Substitutions in a designed minibinder against a MarR family transcriptional regulator

The target is a MarR family transcriptional regulator from a Saprospiraceae bacterium, possibly one domain of it; proteins of this family bind DNA and control gene expression. The binder is a minibinder of 83 residues. All structures and binding effects described here are computed by a prediction model; none is a laboratory measurement.

Target sequence: MPGSSSQVSIEKKHEISGFTLEKTVKLMKLTFSRILLMHQDVDVTVDQWVVMHILCKHQQLSQQELGELTFKDAPTITRIIDLLVQKGLVIRSTDEKDRRRFMIKLTTEGIEKYRFIEPIVQEFRAEAYAGISVDELLMLQNTLNKIFVNLSKQN
Starting binder sequence: MLKAELEYKGKKYEVEFTANRVQAKYFFFQYISIIPDFPDEVDVDSLIDKALEADDNGVVTGELYDKNGNPVPVRIRKVSESR

The two are predicted to dock like this:
Amino acid sequence: MPGSSSQVSIEKKHEISGFTLEKTVKLMKLTFSRILLMHQDVDVTVDQWVVMHILCKHQQLSQQELGELTFKDAPTITRIIDLLVQKGLVIRSTDEKDRRRFMIKLTTEGIEKYRFIEPIVQEFRAEAYAGISVDELLMLQNTLNKIFVNLSKQN
Amino acid sequence: MLKAELEYKGKKYEVEFTANRVQAKYFFFQYISIIPDFPDEVDVDSLIDKALEADDNGVVTGELYDKNGNPVPVRIRKVSESR
Repeated sequence: MPGSSSQVSIEKKHEISGFTLEKTVKLMKLTFSRILLMHQDVDVTVDQWVVMHILCKHQQLSQQELGELTFKDAPTITRIIDLLVQKGLVIRSTDEKDRRRFMIKLTTEGIEKYRFIEPIVQEFRAEAYAGISVDELLMLQNTLNKIFVNLSKQN
Repeated sequence: MLKAELEYKGKKYEVEFTANRVQAKYFFFQYISIIPDFPDEVDVDSLIDKALEADDNGVVTGELYDKNGNPVPVRIRKVSESR
């Protein structure tokens, strides 16, 4: 079929936007990692915190669902979860409906650790989003959703 | 595709996102959590589950709750894929 897909492709501007997006995300992760390291009592990495954040908001998910959400391959997400289990912050159990599938949830200690880290994350957000309005953040989020949906349709 | 609509304190919010279960819950949660006066822990999961179970082009209504416990009506429409 001739492409009826919307191609948001503007010469040269498209190239610059992609590079800017990539480096901005990299700088955000580096800055967040630095802030976490400054708080020695935290003792979790950015990747570990992201998994804890998702589980706090969604109660429990399969290991496969966590990999999908975080865009990490199976070996990578398994390694992150193994470390969190080792720290006593998450538990892994078999799914009652499919015993070959693992369900992941936060422990009581994991919830407490997540709540301890939350103010530190707000510190990062205050720095990163300074001078950006709520409307700008909503538009950014919606635009990223649209890009993700467009690319997901392409299989 | 899912299309969610709500009006809160005189302002309309509209967002479209994938109908994949896990992605839909996370994207909608992220969007709602940006709106002032919603809690960081707003629960969107059951509403998304209802929307995913609806008939093609079906509309599901439900409520989200702000920080003060006030109900905020939400409509989610299942948008059929284009041909």

The site on the target is mostly helical. One part runs from His53 to Leu61 and on through Glu65, Glu68 and Leu69; the other runs from Val134 to Lys153. Nonpolar residues such as Leu69, Leu138 and Phe148 sit among charged and polar ones such as Lys57, Glu65, Asn142 and Lys146. The starting binder covers this site with strands 1 and 2, helix 1 and the loop after it. Each trial alters the incumbent, the best design so far, and replaces it only if predicted binding improves.

Trial 1 combines E14L and F17Y on strand 2 with D45F on helix 2. Computed binding goes down, and the incumbent stays. Phe45 gains contact with the target's Lys57 and Gln59, but Leu14 and Tyr17 lose the slight contacts their predecessors had with Asn142 and Val149. Binder residue Gln23 also loses its hydrogen bond to the backbone of Glu68, which may outweigh the gain at 45.

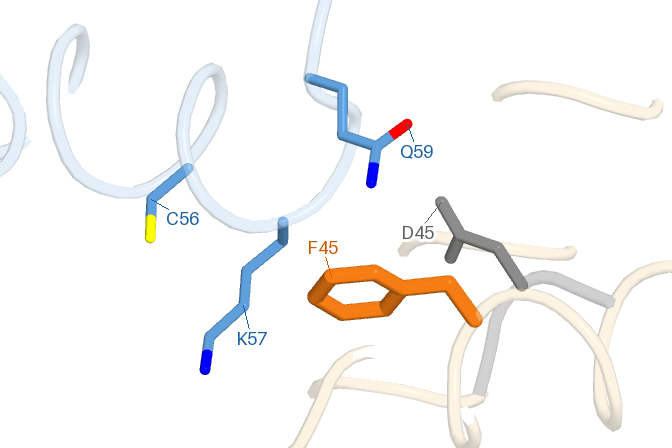
Close-up of D45F near target residues Cys56, Lys57 and Gln59, with the old side chain in gray, the new one in orange and the target in blue. These views use one predicted model apiece and draw its polar contacts as dashes; some don't hold up in repeat predictions, and the text doesn't count them.

Trial 2 pairs Q30E on helix 1 with E41Y in the following loop. The predicted effect is close to nil, so the incumbent stays. Glu30 now hydrogen-bonds to the target's Gln141, and Tyr41 rests against Lys57. Meanwhile the binder's Tyr31 lets go of Gln141, so gains and losses plausibly cancel.

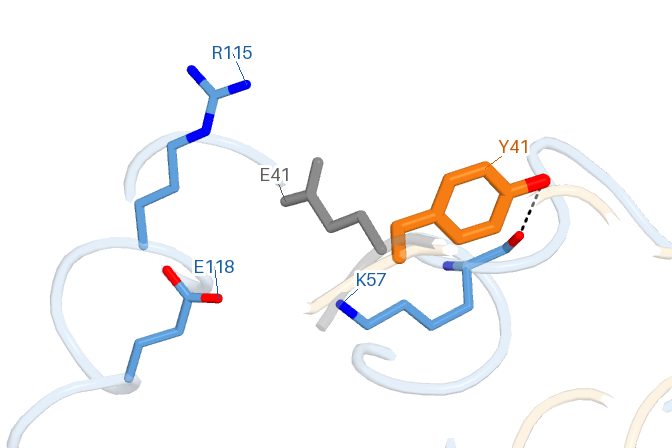
Close-up of E41Y with target residues Lys57, Arg115 and Glu118.

Trial 3 joins V22K and F27V, both on helix 1. The predicted effect is strongly negative, and the model no longer places the complex reliably. In the incumbent, Val22 lies against Glu65 and Leu69, and Phe27 against Asn145 and Phe148. A likely reason is lost nonpolar contact, since lysine brings charge to Leu69 and valine is smaller than phenylalanine.

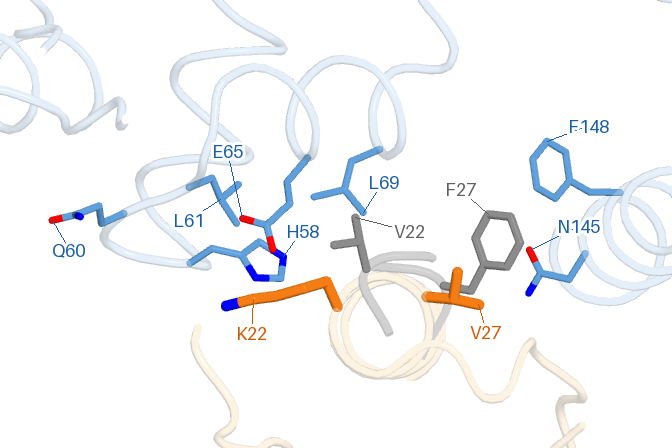
Close-up of V22K and F27V with target residues His58, Gln60, Leu61, Glu65, Leu69, Asn145 and Phe148.

Trial 4 makes I35V and E41L, both in the loop after helix 1. Computed binding goes down sharply. Val35 actually touches Leu138 more firmly than Ile35 did, while Leu41 finds no lasting partner. Around them, Phe29 and the backbone of Asp40 both lose Lys57, and Gln23 loses Phe148. Those losses fit the result, though they do not show which substitution causes it.

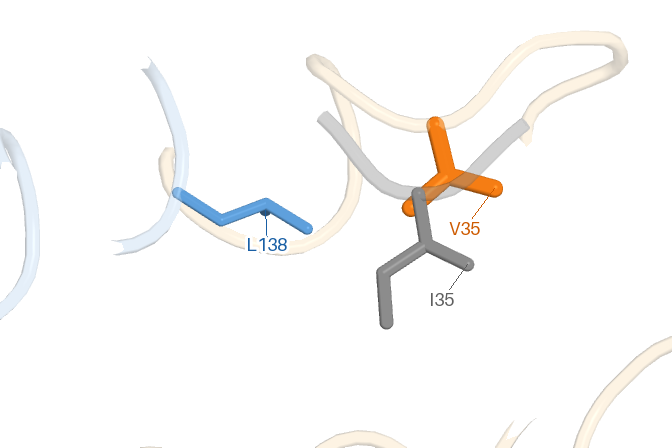
Close-up of I35V with target residue Leu138.

Trial 5 brings together F17I on strand 2, T18V in the next loop and F29G on helix 1. The predicted effect is strongly negative, again without a dependable pose. Phe17 and Thr18 only graze Val149 beforehand, whereas Phe29 lies against Lys57. Glycine has no side chain to replace that contact, which may be part of the cost.

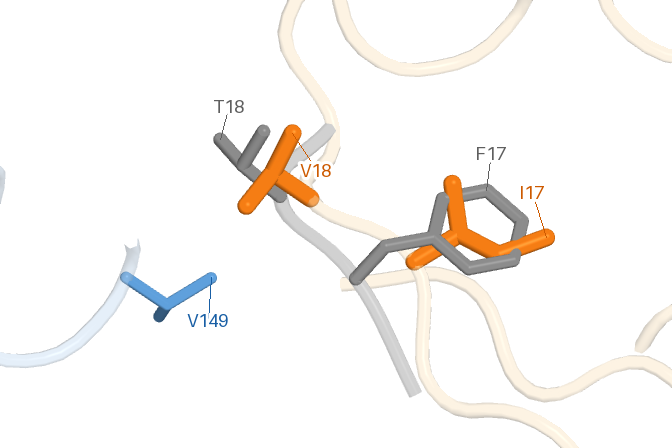
Close-up of F17I and T18V with target residue Val149.

Trial 6 tests F17E together with Y26F and I34L on helix 1. Computed binding drops sharply. Yet Phe26 keeps Ile54 and Leu69, Leu34 keeps Leu137, Leu138 and Gln141, and Glu17 still only brushes Val149. Met1 loses its contact with Val149, but the contacts do not account for so large a fall.

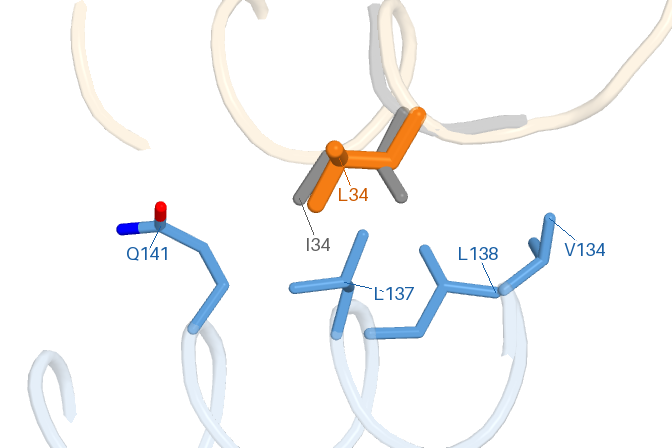
Close-up of I34L with target residues Val134, Leu137, Leu138 and Gln141.

Trial 7 applies F27M and F29Y on helix 1. Computed binding goes up, and both substitutions pass into the new incumbent. Met27 still covers Asn145 and Phe148, and Tyr29 still lies against Lys57, while the backbone of Glu16 gains a hydrogen bond to Asn145. Both new side chains preserve the nonpolar contact, which may be why they are accepted; their separate shares are unknown.

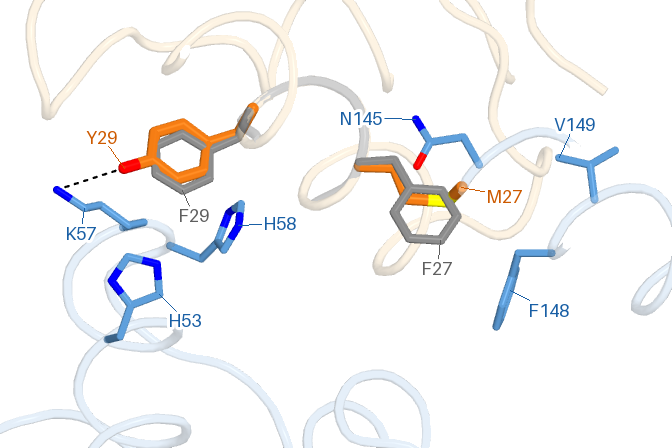
Close-up of F27M and F29Y with target residues His53, Lys57, His58, Asn145, Phe148 and Val149.

Trial 8 places K25L on helix 1 alongside D45E on helix 2. Predicted binding barely changes, and the incumbent stays. Leu25 settles against His58, but Glu45 gives up the hydrogen bond that Asp45 makes to that same histidine. The binder's Arg21 also loses its salt bridge with Glu65. One new contact seems to offset the lost polar ones.

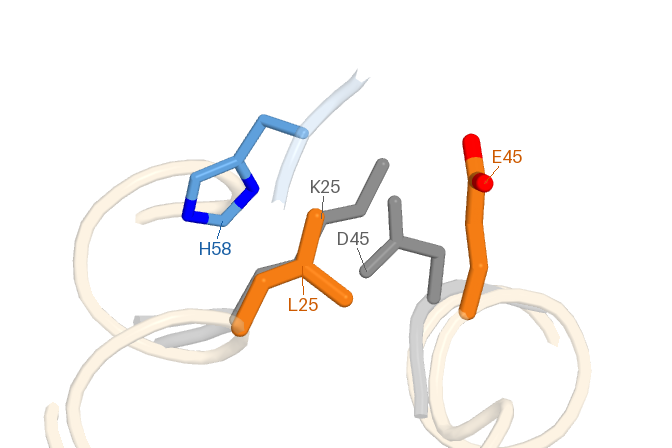
Close-up of K25L and D45E with target residue His58.

Trial 9 introduces E16R and F17E, neighbors on strand 2. The predicted effect is strongly negative, and the binder shifts on the target. Glu16 had lain against Lys146, with its backbone bonded to Asn142 and Asn145; Arg16 moves to Phe148 and Val149 instead. Putting a positive charge near Lys146 is a plausible cause, though F17E could contribute.

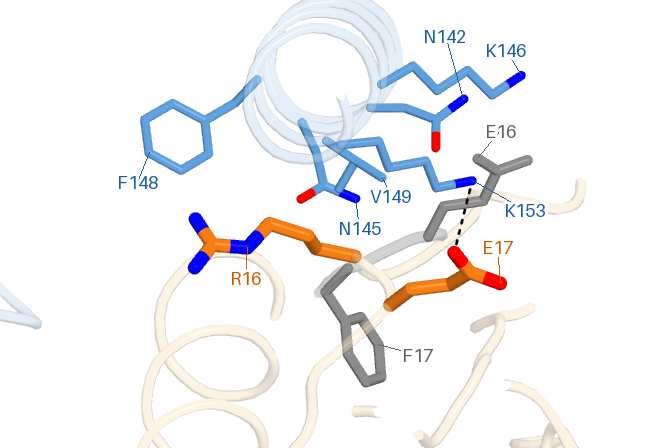
Close-up of E16R and F17E with target residues Asn142, Asn145, Lys146, Phe148, Val149 and Lys153.

Trial 10 unites E16K and F17L on strand 2 with Y26R on helix 1. Computed binding falls sharply, and no trustworthy pose emerges. Tyr26 had bonded to His53 and rested on Ile54 and Leu69, while Glu16 had met Lys146. Lysine would face a like charge there, and arginine would trade an aromatic ring for a charge; either could hurt.

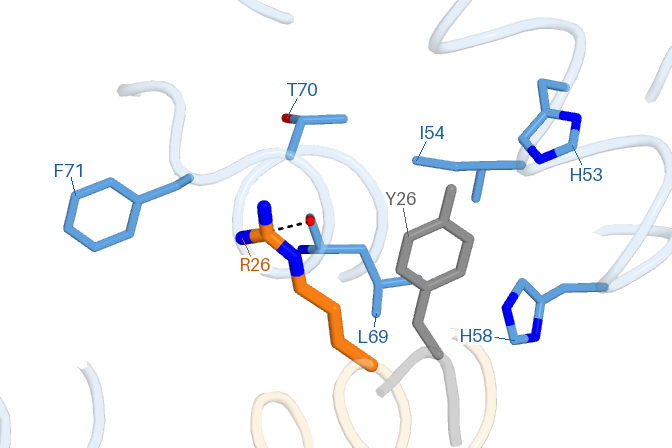
Close-up of Y26R with target residues His53, Ile54, His58, Leu69, Thr70 and Phe71.

Trial 11 sets T18P in the loop before helix 1 and V22L and Q23F on the helix itself. The predicted effect is positive, and all three join the incumbent. Pro18 keeps Phe148 and Val149, and Leu22 keeps Glu65 and Leu69. Phe23 gives up Gln23's hydrogen bond to the backbone of Glu68 but adds Phe71 to Leu69 and Phe148. More aromatic contact in this nonpolar patch may help, although the three effects are not separated.

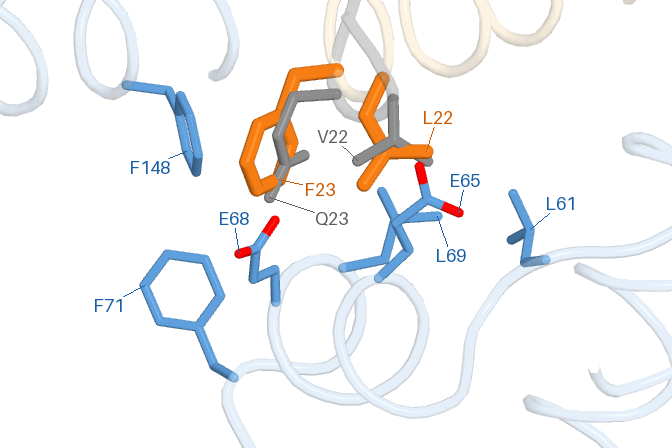
Close-up of V22L and Q23F with target residues Leu61, Glu65, Glu68, Leu69, Phe71 and Phe148.

Trial 12 changes strand 2 twice, with K11Y and V15S. Computed binding goes down sharply. Ser15 gains a hydrogen bond to Asn142, but Tyr11 loses Lys11's salt bridge with Asp135, and the backbone of Glu16 loses its bonds to Asn142 and Asn145. Tyrosine cannot supply the positive charge that suits Asp135, a probable part of the cost.

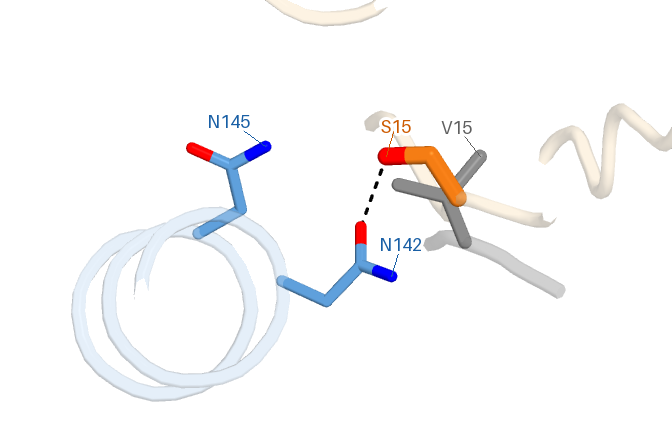
Close-up of V15S with target residues Asn142 and Asn145.

Trial 13 couples V15T on strand 2 with L22A on helix 1. Computed binding goes up, and the incumbent takes on both. Thr15 hydrogen-bonds to Asn142 and Asn145, where Val15 made only nonpolar contact with Asn142. Ala22, though smaller, still touches Glu65 and Leu69, and Arg21 now bonds to the backbone of Gln60. A polar side chain facing two asparagines is a reasonable explanation, but the part played by alanine is unresolved.

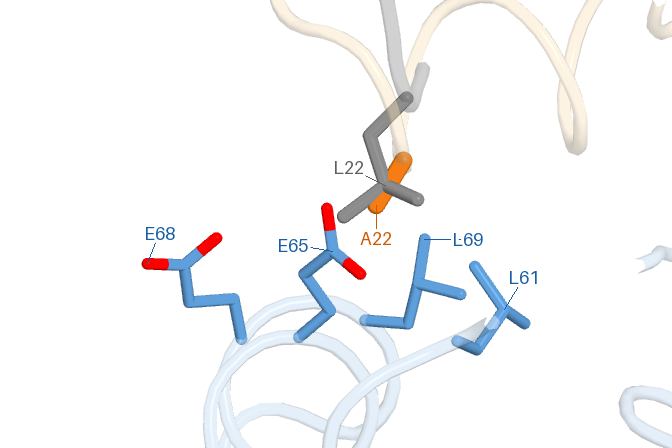
Close-up of L22A with target residues Leu61, Glu65, Glu68 and Leu69.

Trial 14 puts F28L on helix 1 with E41Y in the loop. The predicted effect is negative. Residue 28 has no lasting target contact before or after, and Tyr41 gains Lys57. However, the backbone bonds from Glu16 to Asn145 and from Asp40 to Lys57 disappear, as does Arg21's bond to Gln60. These losses may outweigh the new tyrosine contact.

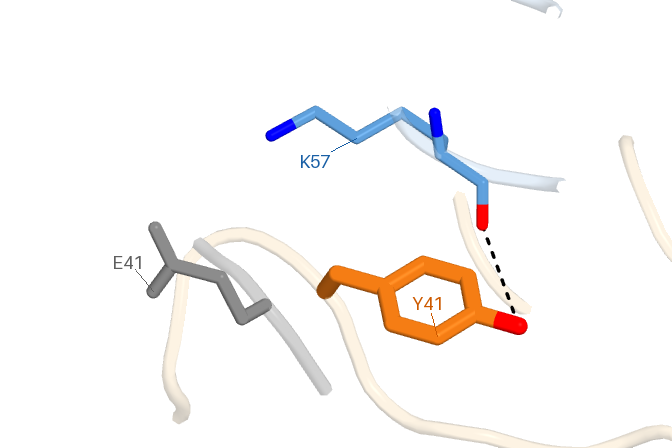
Close-up of E41Y with target residue Lys57.

Trial 15 carries Y29F and Y31F, both on helix 1. Computed binding goes down sharply, and the incumbent stays. Phe29 keeps Lys57 but loses His58; Phe31 keeps Leu138 but loses Gln141 and Asn142. Losing two hydroxyl groups beside polar target residues is a likely factor.

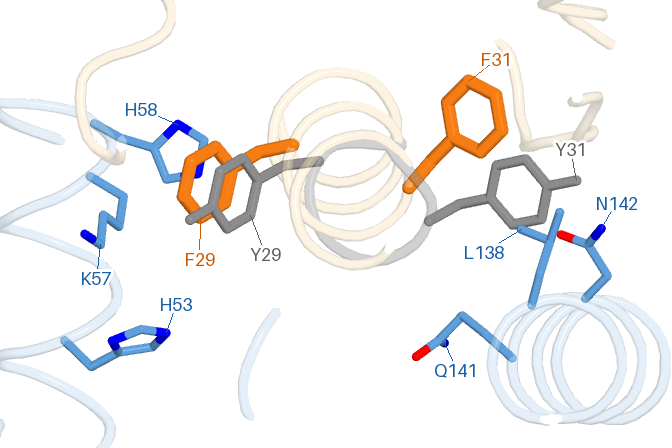
Close-up of Y29F and Y31F with target residues His53, Lys57, His58, Leu138, Gln141 and Asn142.

Trial 16 assembles S33E on helix 1 with I35L and E41Y in the loop. The predicted effect is strongly negative, despite a new salt bridge from Glu33 to Lys57 and firmer contact between Leu35 and Leu138. Pro36 loses Val134, and Asp45 loses its hydrogen bond to His58. The added contacts evidently do not make up for whatever is disturbed.

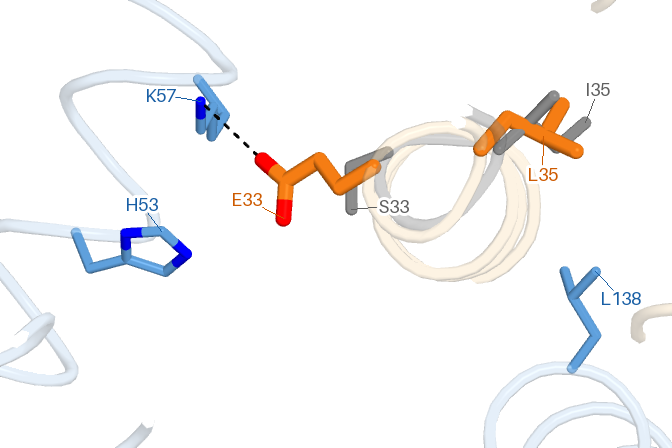
Close-up of S33E and I35L with target residues His53, Lys57 and Leu138.

Trial 17 merges E16V on strand 2 with A22L and Y26H on helix 1. Predicted binding is essentially unchanged, so the incumbent stays. Val16 rests on Asn145, Lys146 and Val149 but loses the backbone bond to Asn145. Leu22 covers the same residues as Ala22, and His26 exchanges Ile54 for a hydrogen bond to His58. Gains and losses appear balanced.

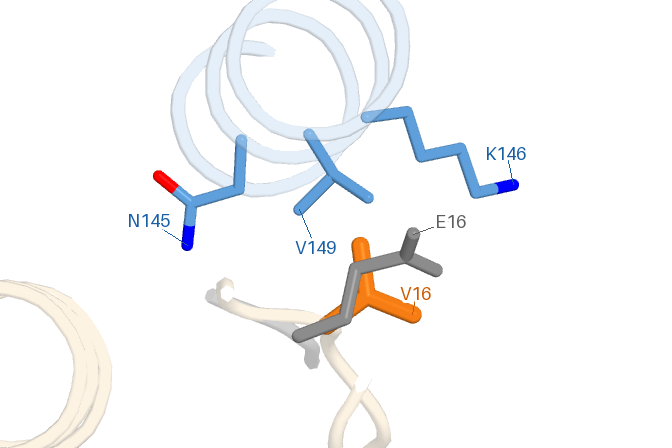
Close-up of E16V with target residues Asn145, Lys146 and Val149.

The best design overall is the incumbent set in trial 13. It differs from the start by V15T, T18P, V22A, Q23F, F27M and F29Y, and its predicted binding is far better.

Final binder sequence: MLKAELEYKGKKYETEFPANRAFAKYMFYQYISIIPDFPDEVDVDSLIDKALEADDNGVVTGELYDKNGNPVPVRIRKVSESR

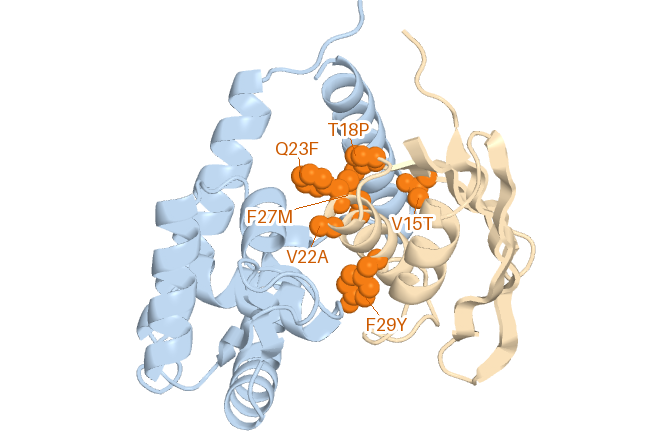
The whole final complex, with the target in pale blue, the binder in pale orange and the side chains that differ from the start as orange spheres.

For this target, the predictions favor a helix 1 with a nonpolar, partly aromatic face: phenylalanine at 23, tyrosine at 26, methionine at 27 and isoleucine at 34, set against Ile54, Leu69, Leu138 and Phe148. Position 22 accepts alanine or leucine, while lysine appears only in a failed pair. Tyrosine suits 29 and 31, near Lys57, His58, Gln141 and Asn142. On strand 2, threonine at 15 answers Asn142 and Asn145, and lysine at 11 pairs with Asp135. At 16, glutamate fits beside Lys146 and valine looks tolerable, but arginine and lysine are best avoided. Phe17 is best left alone: every set that changes it does worse, though its few contacts do not say why. Tyrosine or leucine at 41 never brings a gain. Because the substitutions always come in groups, each of these preferences remains an inference, not an isolated effect.